Shaping a nanobody against a Halanaerobiaceae peptidase A2 domain

A surface that mixes charged side chains, exposed backbone and small hydrophobic patches poses a chemical problem: a binder must cover the greasy parts without stripping water from polar groups that it cannot pair with. The target here, a peptidase A2 domain-containing protein from Halanaerobiaceae, offers such a surface, and the binder is a nanobody of 112 residues. All structures and outcomes are computed rather than measured, with changes in binding reflecting how a model rates each predicted interface.

Target sequence: MTFKIQIKDNLPFVQMKVQYKDKEKMLKNVLVDTGSASSILKGELVREIGIKPEPEDILGSVRGVGGSEFVYIKRVDLLSIGDIIVDDFKIDVGEMDYGFDIDAIIGMDFLQKTGAIIDLHNCSISR

Starting nanobody: EVQLVESGGGLVQAGGSLRLSCVASGINSGLNGAAWYRQPPGNERDWVATIIGGGTYYADSVKGRFTVSRDNAKNTLYLQMNSLEPEDTATYYCWDWNRKIWGQGTLVTVSS

Predicted complex (target, then binder):
């Protein structure tokens, strides 16, 4: 099945569901970014479903074209963009204070694992 | 041997402010990943704030009122607590992520 990409400020955005333990949240402004090696959630938003730094969490950093950001790493139960689904996925969590409205970035780790096909001409994503 | 010692706790009226300190001894590489946790009376230890590199992260209940910072020259982590509420009453603990050690805690009591 195909799902719509919304172009905002010339960048491709989707909606994505995240499940953590027995809670879930729909993230509305998720940037699709093939230039990012890893996917990252905005910590402020996912705290609502109990995602927070725990003593056992591993610290890391993520590097993109615009620089690097320090993060903590969580394992979420599910990420989905429609029927493009990954279970038991390690994902970074950071402040993501970039000066514009963004809830998450899905990067190459998610895209390669799911086999996602990005059609920028038709503004759609599928598997 | 690395030890963390918290200080600055005490009794304060609601609306007041306190500054907590956590001094790390026996280290020579600073507190690159460190956090404050708190344990309210009769409850589990819960996350308050984290500093990792130059980034800071806050629990929703303290965002805008609390500020975490550090001075690596003094091997000290700080928590500035403003607009304190009775719900902030807890023993506050310092956590060092890299060395996986806790401090002994400092009690903060906020009276109404």
């Amino acid at each position: 099945m195909t799902f719509k990409i919304q172009i905002k400020d010339n960048l491709p955005f989707v909606q994505m569901k995240v499940q953590y333990k027995d809670k879930e949240k729909m993230l509305k402004n998720v940037l699709v970014d093939t230039g990012s090696a890893s996917s990252i959630l905005k910590g402020e938003l996912v705290r609502e479903i109990g995602i927070k730094p725990e003593p056992e969490d591993i610290l890391g950093s993520v590097r993109g074209v615009g620089g690097s950001e320090f993060v903590y790493i969580k394992r979420v139960d599910l990420l989905s963009i429609g029927d493009i689904i990954v279970d038991d996925f390690k994902i970074d969590v950071g402040e993501m204070d970039y000066g514009f409205d963004i809830d998450a970035i899905i990067g190459m780790d998610f895209l390669q694992k799911t086999g996602a096909i990005i059609d920028l001409h038709n503004c759609s994503i599928s598997r | 041997e690395v030890q963390l010692v918290e200080s600055g706790g005490g009794l304060v009226q609601a609306g007041g402010s306190l500054r907590l300190s956590c001094v790390a001894s026996g280290i020579n590489s600073g507190l690159n990943g460190a956090a404050w946790y708190r344990q309210p009376p009769g409850n589990e230890r819960d996350w308050v704030a984290t500093i990792i590199g130059g980034g800071t992260y806050y629990a929703d209940s303290v965002k805008g009122r609390f500020t975490v910072s550090r001075d690596n020259a003094k091997n000290t982590l700080y928590l500035q607590m403003n607009s304190l509420e009775p719900e902030d009453t807890a023993t506050y603990y310092c956590w060092d992520w890299n060395r996986k050690i806790w401090g002994q805690g400092t009690l903060v009591t906020v009276s109404s």

Residues are numbered sequentially along each chain, not by an antibody scheme. Every edit is made in the binder, on the best design so far, called the reference.

In the starting model, the binder's Tyr37, Trp95, Trp97 and Trp102 gather around Pro55 in a target loop. CDR2 lies against the target's strand residues Leu59 and Phe70 and reaches its Glu95, while framework side chains form salt bridges with the target's Glu44, Arg47 and Lys52.

Were the binder to carry Thr56 to Ile in CDR2, how would it fare? Prediction: likely on par with the reference. The backbone of Thr56 hydrogen-bonds to the target's Glu95, whereas isoleucine only grazes that residue. The bond appears dispensable, and Thr56 stays.

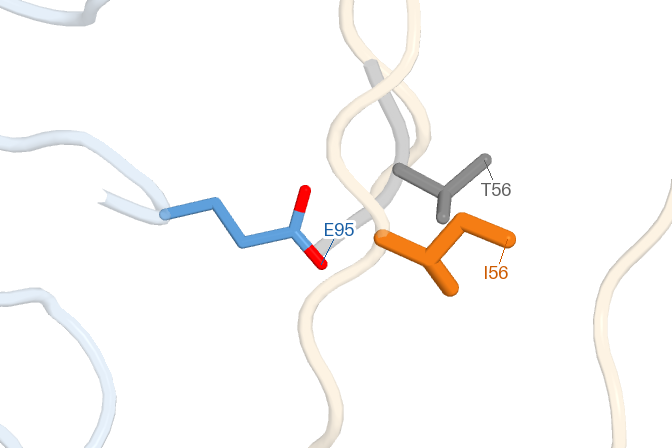
Thr56 to Ile beside the target's Glu95, with the old side chain gray, the new one orange and the target blue, as in all close-ups. Only one of the repeated predictions is pictured each time, with dashes for its possible hydrogen bonds; the description keeps to bonds found in a majority of the models.

Is Tyr58 to Phe in CDR2 likely to strengthen binding? Prediction: no, it is probably neutral. The backbone hydrogen bond from Tyr58 to the target's Arg47 fades to a slight contact. Neither that bond nor the hydroxyl seems essential, and the reference is unchanged.

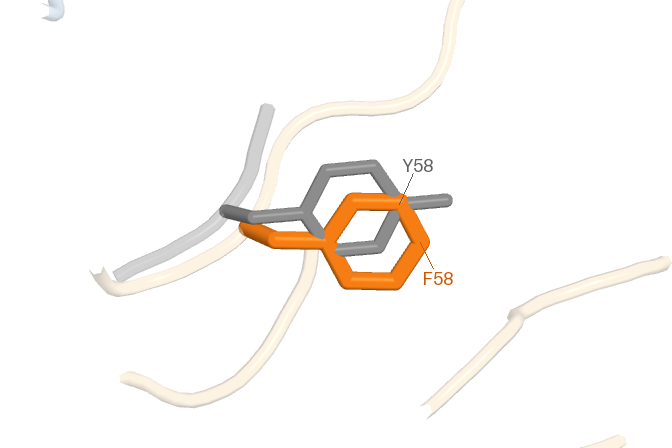
Tyr58 to Phe, with no target residue close enough to be drawn.

Is the interaction likely to be reinforced by Gly53 to Tyr in CDR2? Prediction: no, it is likely left as is. The new ring rests against the target's Phe70, which glycine hardly reaches, but the binder's Trp47 loses contact with the target's Lys52. Gain and loss may cancel, and Gly53 stays.

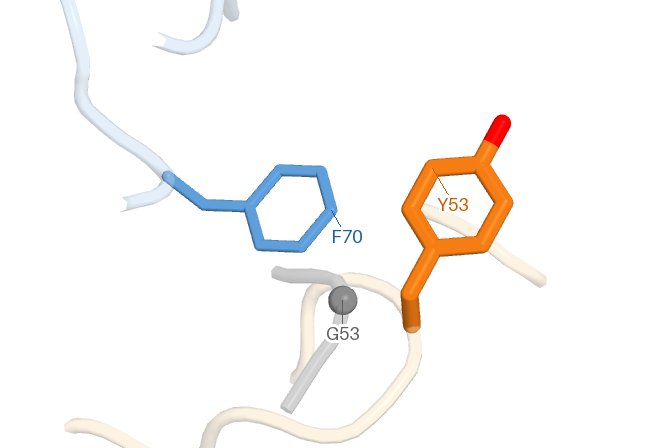
Gly53 to Tyr beside the target's Phe70.

Is the Gly33 to Met variant, in CDR1, an improvement or a regression? Prediction: neither, it performs on par. Methionine turns a glancing contact with the target's Leu59 into hydrophobic packing, but the binder's Ile52 loses that same leucine and its Trp97 loses a hydrogen bond to the target's Asp57 backbone. One contact seems merely to replace another, so the edit is set aside.

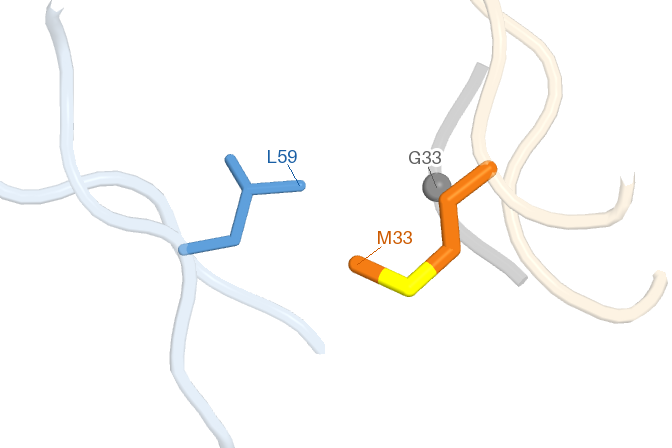
Gly33 to Met beside the target's Leu59.

How would a binder carrying Ala59 to Phe in CDR2 fare? Prediction: likely level with the reference. The ring lies against the target's helical Arg47, which alanine only brushes, while contacts with the target's Lys52 and Gly94 are lost elsewhere. The extra bulk brings no evident net gain, and Ala59 stays.

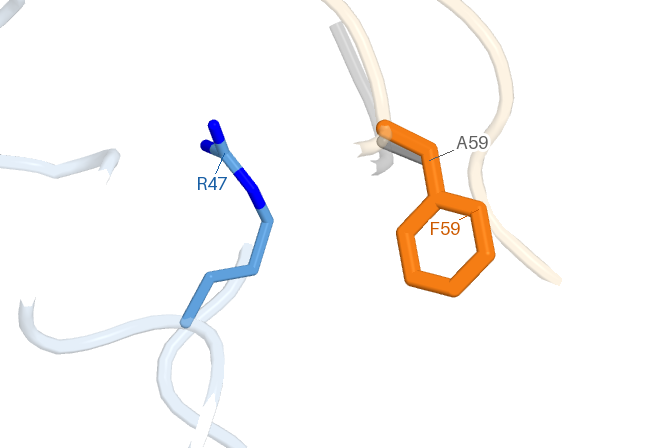
Ala59 to Phe beside the target's Arg47.

Is Ile52 to Phe in CDR2 likely to strengthen binding? Prediction: no, probably neutral. Phenylalanine keeps isoleucine's contacts with the target's Leu59 and Phe70 and adds its Gly60, while the binder's Tyr57 leaves the target's Gly94. Either hydrophobic side chain seems to suit this patch, and Ile52 is retained.

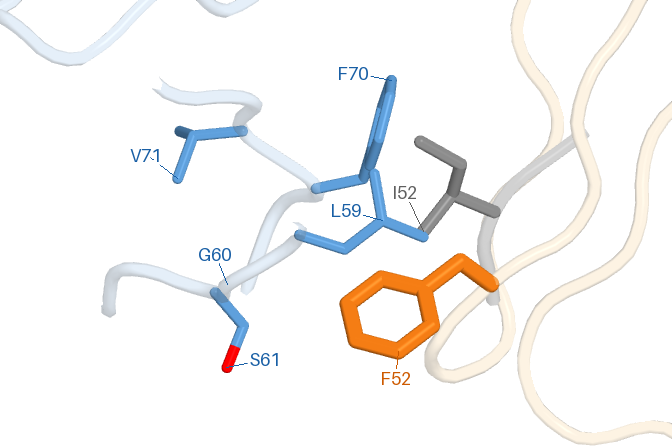
Ile52 to Phe with the target's Leu59, Gly60, Ser61, Phe70 and Val71.

Is the interaction likely to be reinforced by Trp97 to Tyr in CDR3? Prediction: yes, likely reinforced, and by a large margin. Tryptophan touches the target's Pro53, Pro55 and Leu59 and hydrogen-bonds to the backbone of its Pro55 and Asp57. Tyrosine keeps only the packing with Pro55 and Leu59.

The rest of the interface shifts as well. The binder's Asn32 gains the target's Phe70, its Ile52 gains the target's Val71, and its Tyr57 moves from the target's Gly94 and Glu95 toward Pro53, while the binder's Tyr37 loses a hydrogen bond. The smaller ring may let the whole nanobody seat better, although the local contacts alone do not explain the gain. This variant becomes the reference.

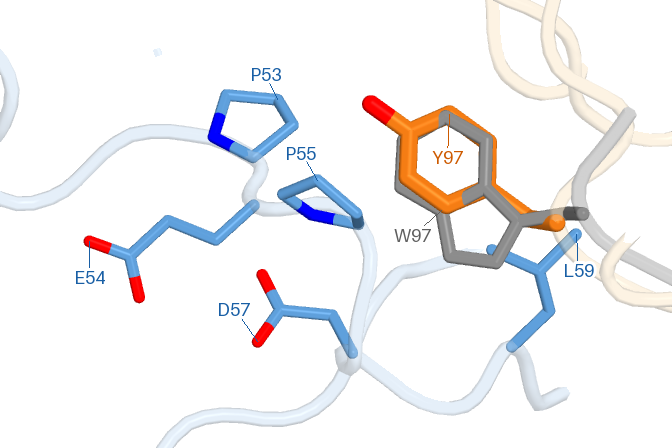
Trp97 to Tyr with the target's Pro53, Glu54, Pro55, Asp57 and Leu59.

Is the Gly33 to Ser variant an improvement or a regression? Prediction: a regression. Serine, like glycine, only skims the target's Leu59. The newly gained contacts with the target's Phe70, Val71 and Pro53 disappear, though the binder's Tyr37 hydrogen bond and Asp46 salt bridge return. Even a small side chain may disturb the new seating, and Gly33 stays.

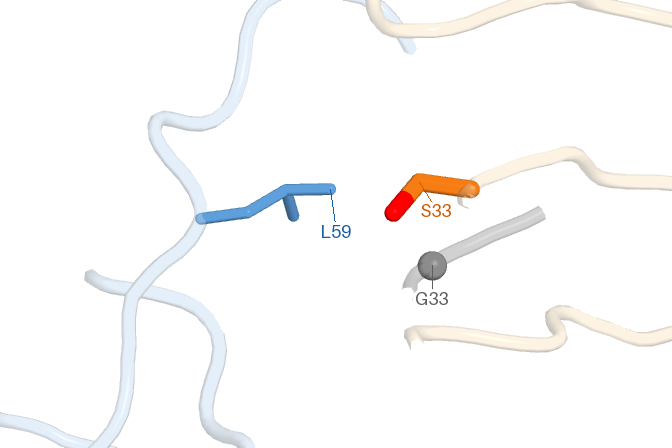
Gly33 to Ser beside the target's Leu59.

Were the binder to carry Tyr57 to Phe in CDR2, how would it fare? Prediction: likely better than the reference. Tyrosine touches the target's Gly43, Pro53 and Tyr72 and hydrogen-bonds to its Glu95 backbone. Phenylalanine instead lies against the target's Tyr72, Gly94 and Glu95.

The binder's Tyr37 regains its bond to the target's Pro53 backbone and its Asp46 pairs with the target's Lys52, while its Asn32 and Ile52 give up some packing. Those polar contacts also return in the unfavorable Ser33 variant, so the likelier explanation is that the ring settles better without a hydroxyl to accommodate. The edit joins Tyr97 in the reference.

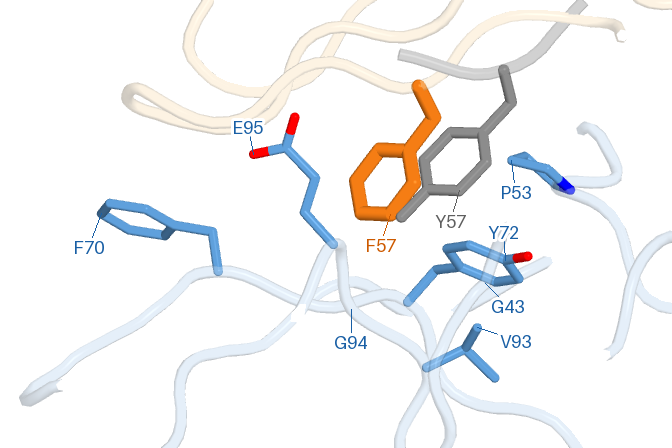
Tyr57 to Phe with the target's Gly43, Pro53, Phe70, Tyr72, Val93, Gly94 and Glu95.

Is Tyr97 to Asp likely to strengthen binding? Prediction: no, it probably weakens it greatly. Aspartate still touches the target's Leu59 but loses its Pro55, and the binder's Thr50 and Trp95 lose contacts with the same proline-bearing loop. A short, charged side chain is plausibly a poor cover for a nonpolar patch in an acidic loop. Tyr97 stays.

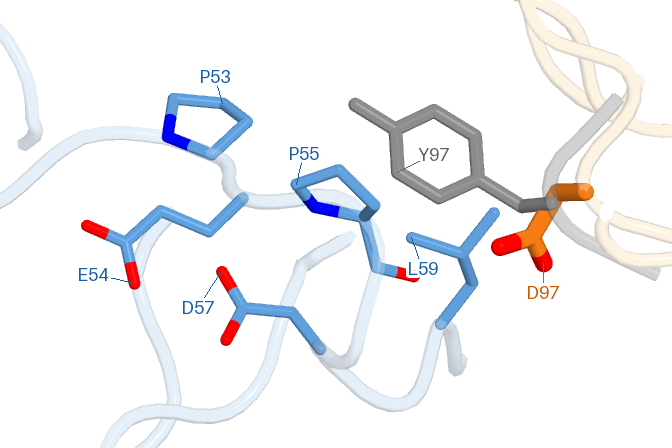
Tyr97 to Asp with the target's Pro53, Glu54, Pro55, Asp57 and Leu59.

Is the interaction likely to be reinforced by Asn98 to Gly in CDR3? Prediction: no, likely left as is. Neither residue makes a lasting contact with the target, so little seems to be at stake, and Asn98 stays.

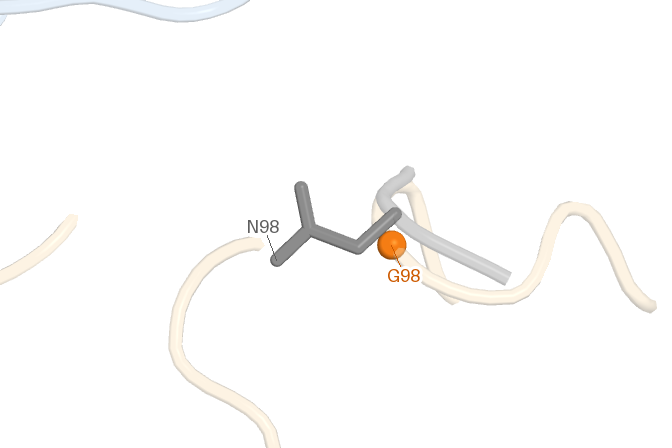
Asn98 to Gly, with no target residue close enough to be drawn.

Is the Tyr58 to Gln variant an improvement or a regression? Prediction: neither, it performs on par. The backbone bond to the target's Arg47 survives, and the binder's Thr56 gains one to the target's Glu95. Together with the Phe58 result, this suggests that the side chain matters little here. The reference is unchanged.

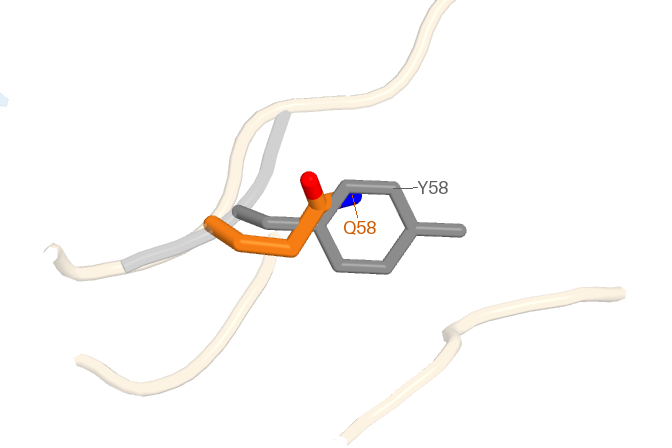
Tyr58 to Gln, with no target residue close enough to be drawn.

How would a binder carrying Tyr97 to Ile fare? Prediction: likely far worse than the reference. Isoleucine keeps the target's Leu59 but misses its Pro55, and contacts with the target's Lys52, Pro53 and Tyr72 lapse elsewhere. Hydrophobicity alone seems insufficient without the reach and flat face of a ring, so the edit is dropped.

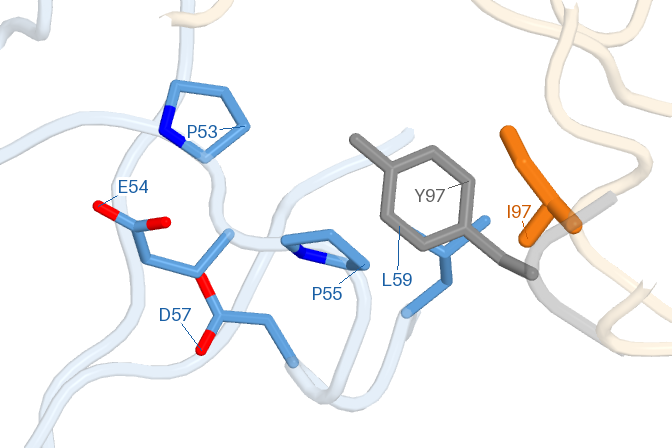
Tyr97 to Ile with the target's Pro53, Glu54, Pro55, Asp57 and Leu59.

Is Tyr97 to Phe likely to strengthen binding? Prediction: no, it probably weakens it, though less than aspartate or isoleucine does. The ring still spans the target's Pro55 and Leu59, but the binder's Thr50 loses the target's Pro53. The hydroxyl seems to help, yet it shows no hydrogen bond to the target, so its role is unclear. Tyr97 stays.

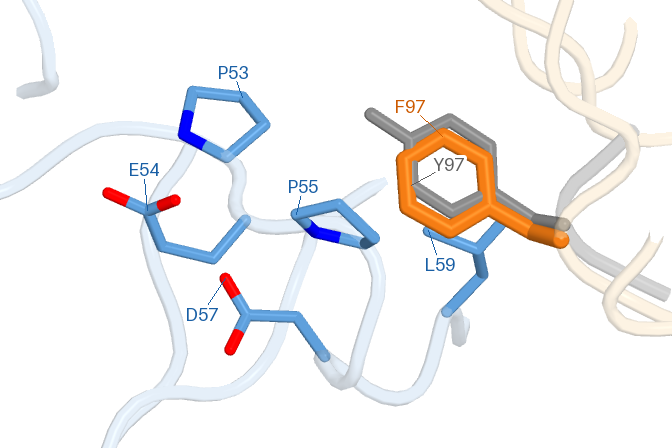
Tyr97 to Phe with the target's Pro53, Glu54, Pro55, Asp57 and Leu59.

Is the interaction likely to be reinforced by Gly33 to Trp? Prediction: no, likely undermined. Tryptophan presses against the target's Leu59, which glycine hardly meets, and nothing else changes. The contacts do not explain the decline, and Gly33 stays.

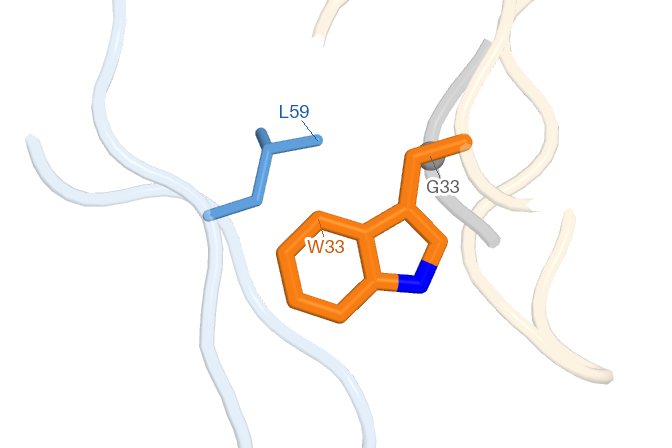
Gly33 to Trp beside the target's Leu59.

Is the Gly55 to Leu variant, in CDR2, an improvement or a regression? Prediction: a large regression. Glycine lightly touches the target's Phe70 and Glu95, whereas leucine leans on Glu95 alone. A bulky nonpolar group may crowd this spot or shield the carboxylate from water. The edit is dropped.

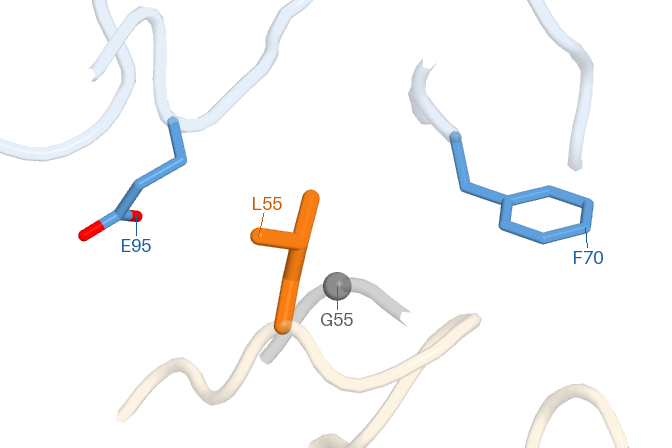
Gly55 to Leu with the target's Phe70 and Glu95.

Were the binder to carry Gly55 to Ser, how would it fare? Prediction: likely better than the reference. Where glycine makes only slight contact, serine fits against the target's Phe70 and Glu95 and hydrogen-bonds to the Phe70 backbone. The binder's Ile52 also gains the target's Tyr72. A small hydroxyl-bearing side chain appears to satisfy the exposed strand backbone without crowding it, and the edit is carried forward.

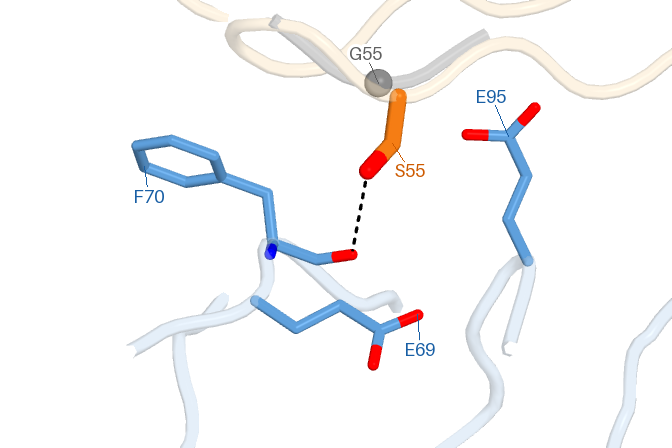
Gly55 to Ser with the target's Glu69, Phe70 and Glu95.

Is Gly33 to Arg likely to strengthen binding? Prediction: no, it probably weakens it greatly. Unlike glycine, arginine lies along the target's Leu59 and hydrogen-bonds to its backbone. However, the binder's Ser55 trades its bond to the target's Phe70 for one to Glu95, and the binder's Ile52 loses the target's Tyr72. The new contact may come at the price of displacing CDR2, and Gly33 stays.

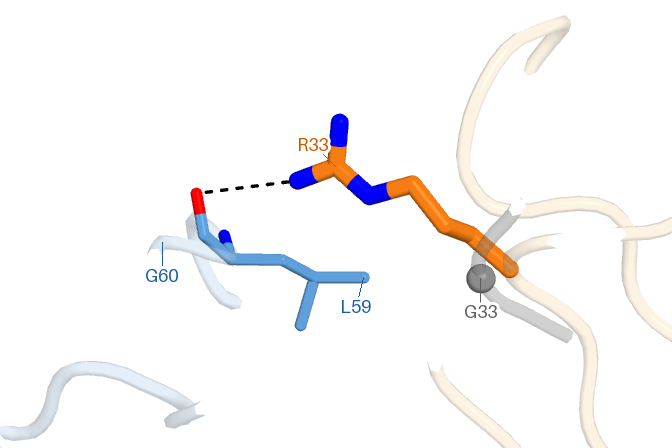
Gly33 to Arg with the target's Leu59 and Gly60.

Is the interaction likely to be reinforced by Tyr97 to Val? Prediction: no, likely undermined severely. Valine reaches the target's Leu59 but not its Pro55, and the binder's Thr50, Ile52 and Ser55 lose their respective contacts with the target's Pro53, Tyr72 and Phe70 backbone. Losing the ring appears to unsettle CDR2 as well, so Tyr97 stays.

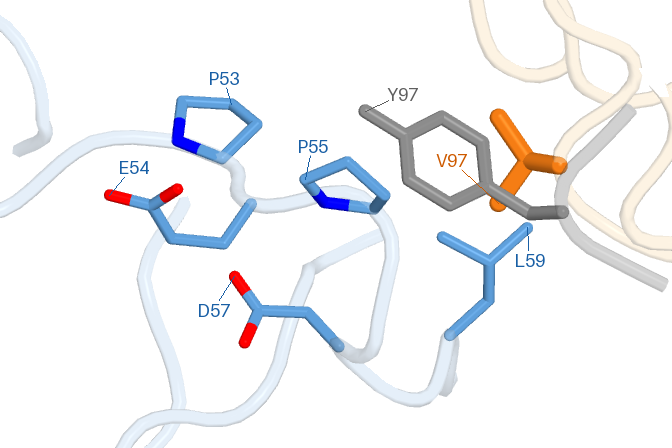
Tyr97 to Val with the target's Pro53, Glu54, Pro55, Asp57 and Leu59.

The best design overall carries Trp97 to Tyr, Tyr57 to Phe and Gly55 to Ser. It is predicted to bind far better than the starting nanobody, and its interface is modelled with confidence.

Final nanobody: EVQLVESGGGLVQAGGSLRLSCVASGINSGLNGAAWYRQPPGNERDWVATIIGGSTFYADSVKGRFTVSRDNAKNTLYLQMNSLEPEDTATYYCWDYNRKIWGQGTLVTVSS

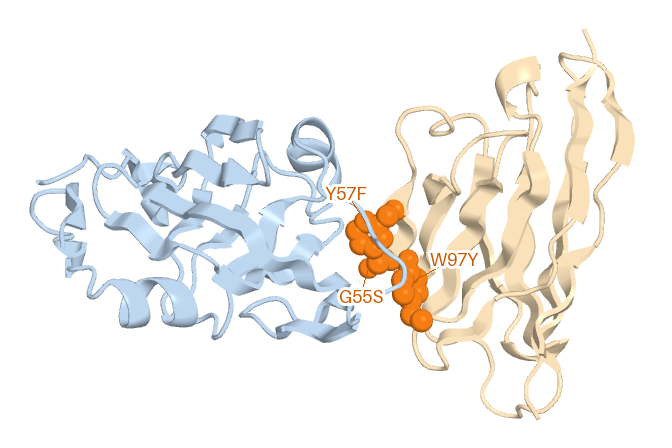
The whole final complex, with the target pale blue, the binder pale orange and the side chains that differ from the start as orange spheres.

What does this target want from a binder? The predictions favor an aromatic ring at binder position 97 that spans the target's Pro55 and Leu59, with tyrosine ahead of both phenylalanine and the larger tryptophan. The binder's Tyr37, Trp95 and Trp102 complete the cover of that proline, while its Trp47 and Thr50 meet the target's Pro53. In CDR2, the predictions favor a hydrophobic residue at 52 against the target's Leu59 and Phe70, a small serine at 55 bonded to the target's Phe70 backbone, and phenylalanine at 57 against the target's Tyr72, Gly94 and Glu95.

They disfavor aspartate or branched aliphatic residues at binder position 97 and leucine at 55. Position 33 is best left as glycine, since methionine is at most neutral and serine, tryptophan and arginine are all predicted to weaken binding. Binder positions 53, 56, 58, 59 and 98 tolerate the edits tried but gain nothing from them. Throughout, an added contact is no guarantee of a better prediction, and how a side chain lets its neighbors sit seems to matter as much as what it touches.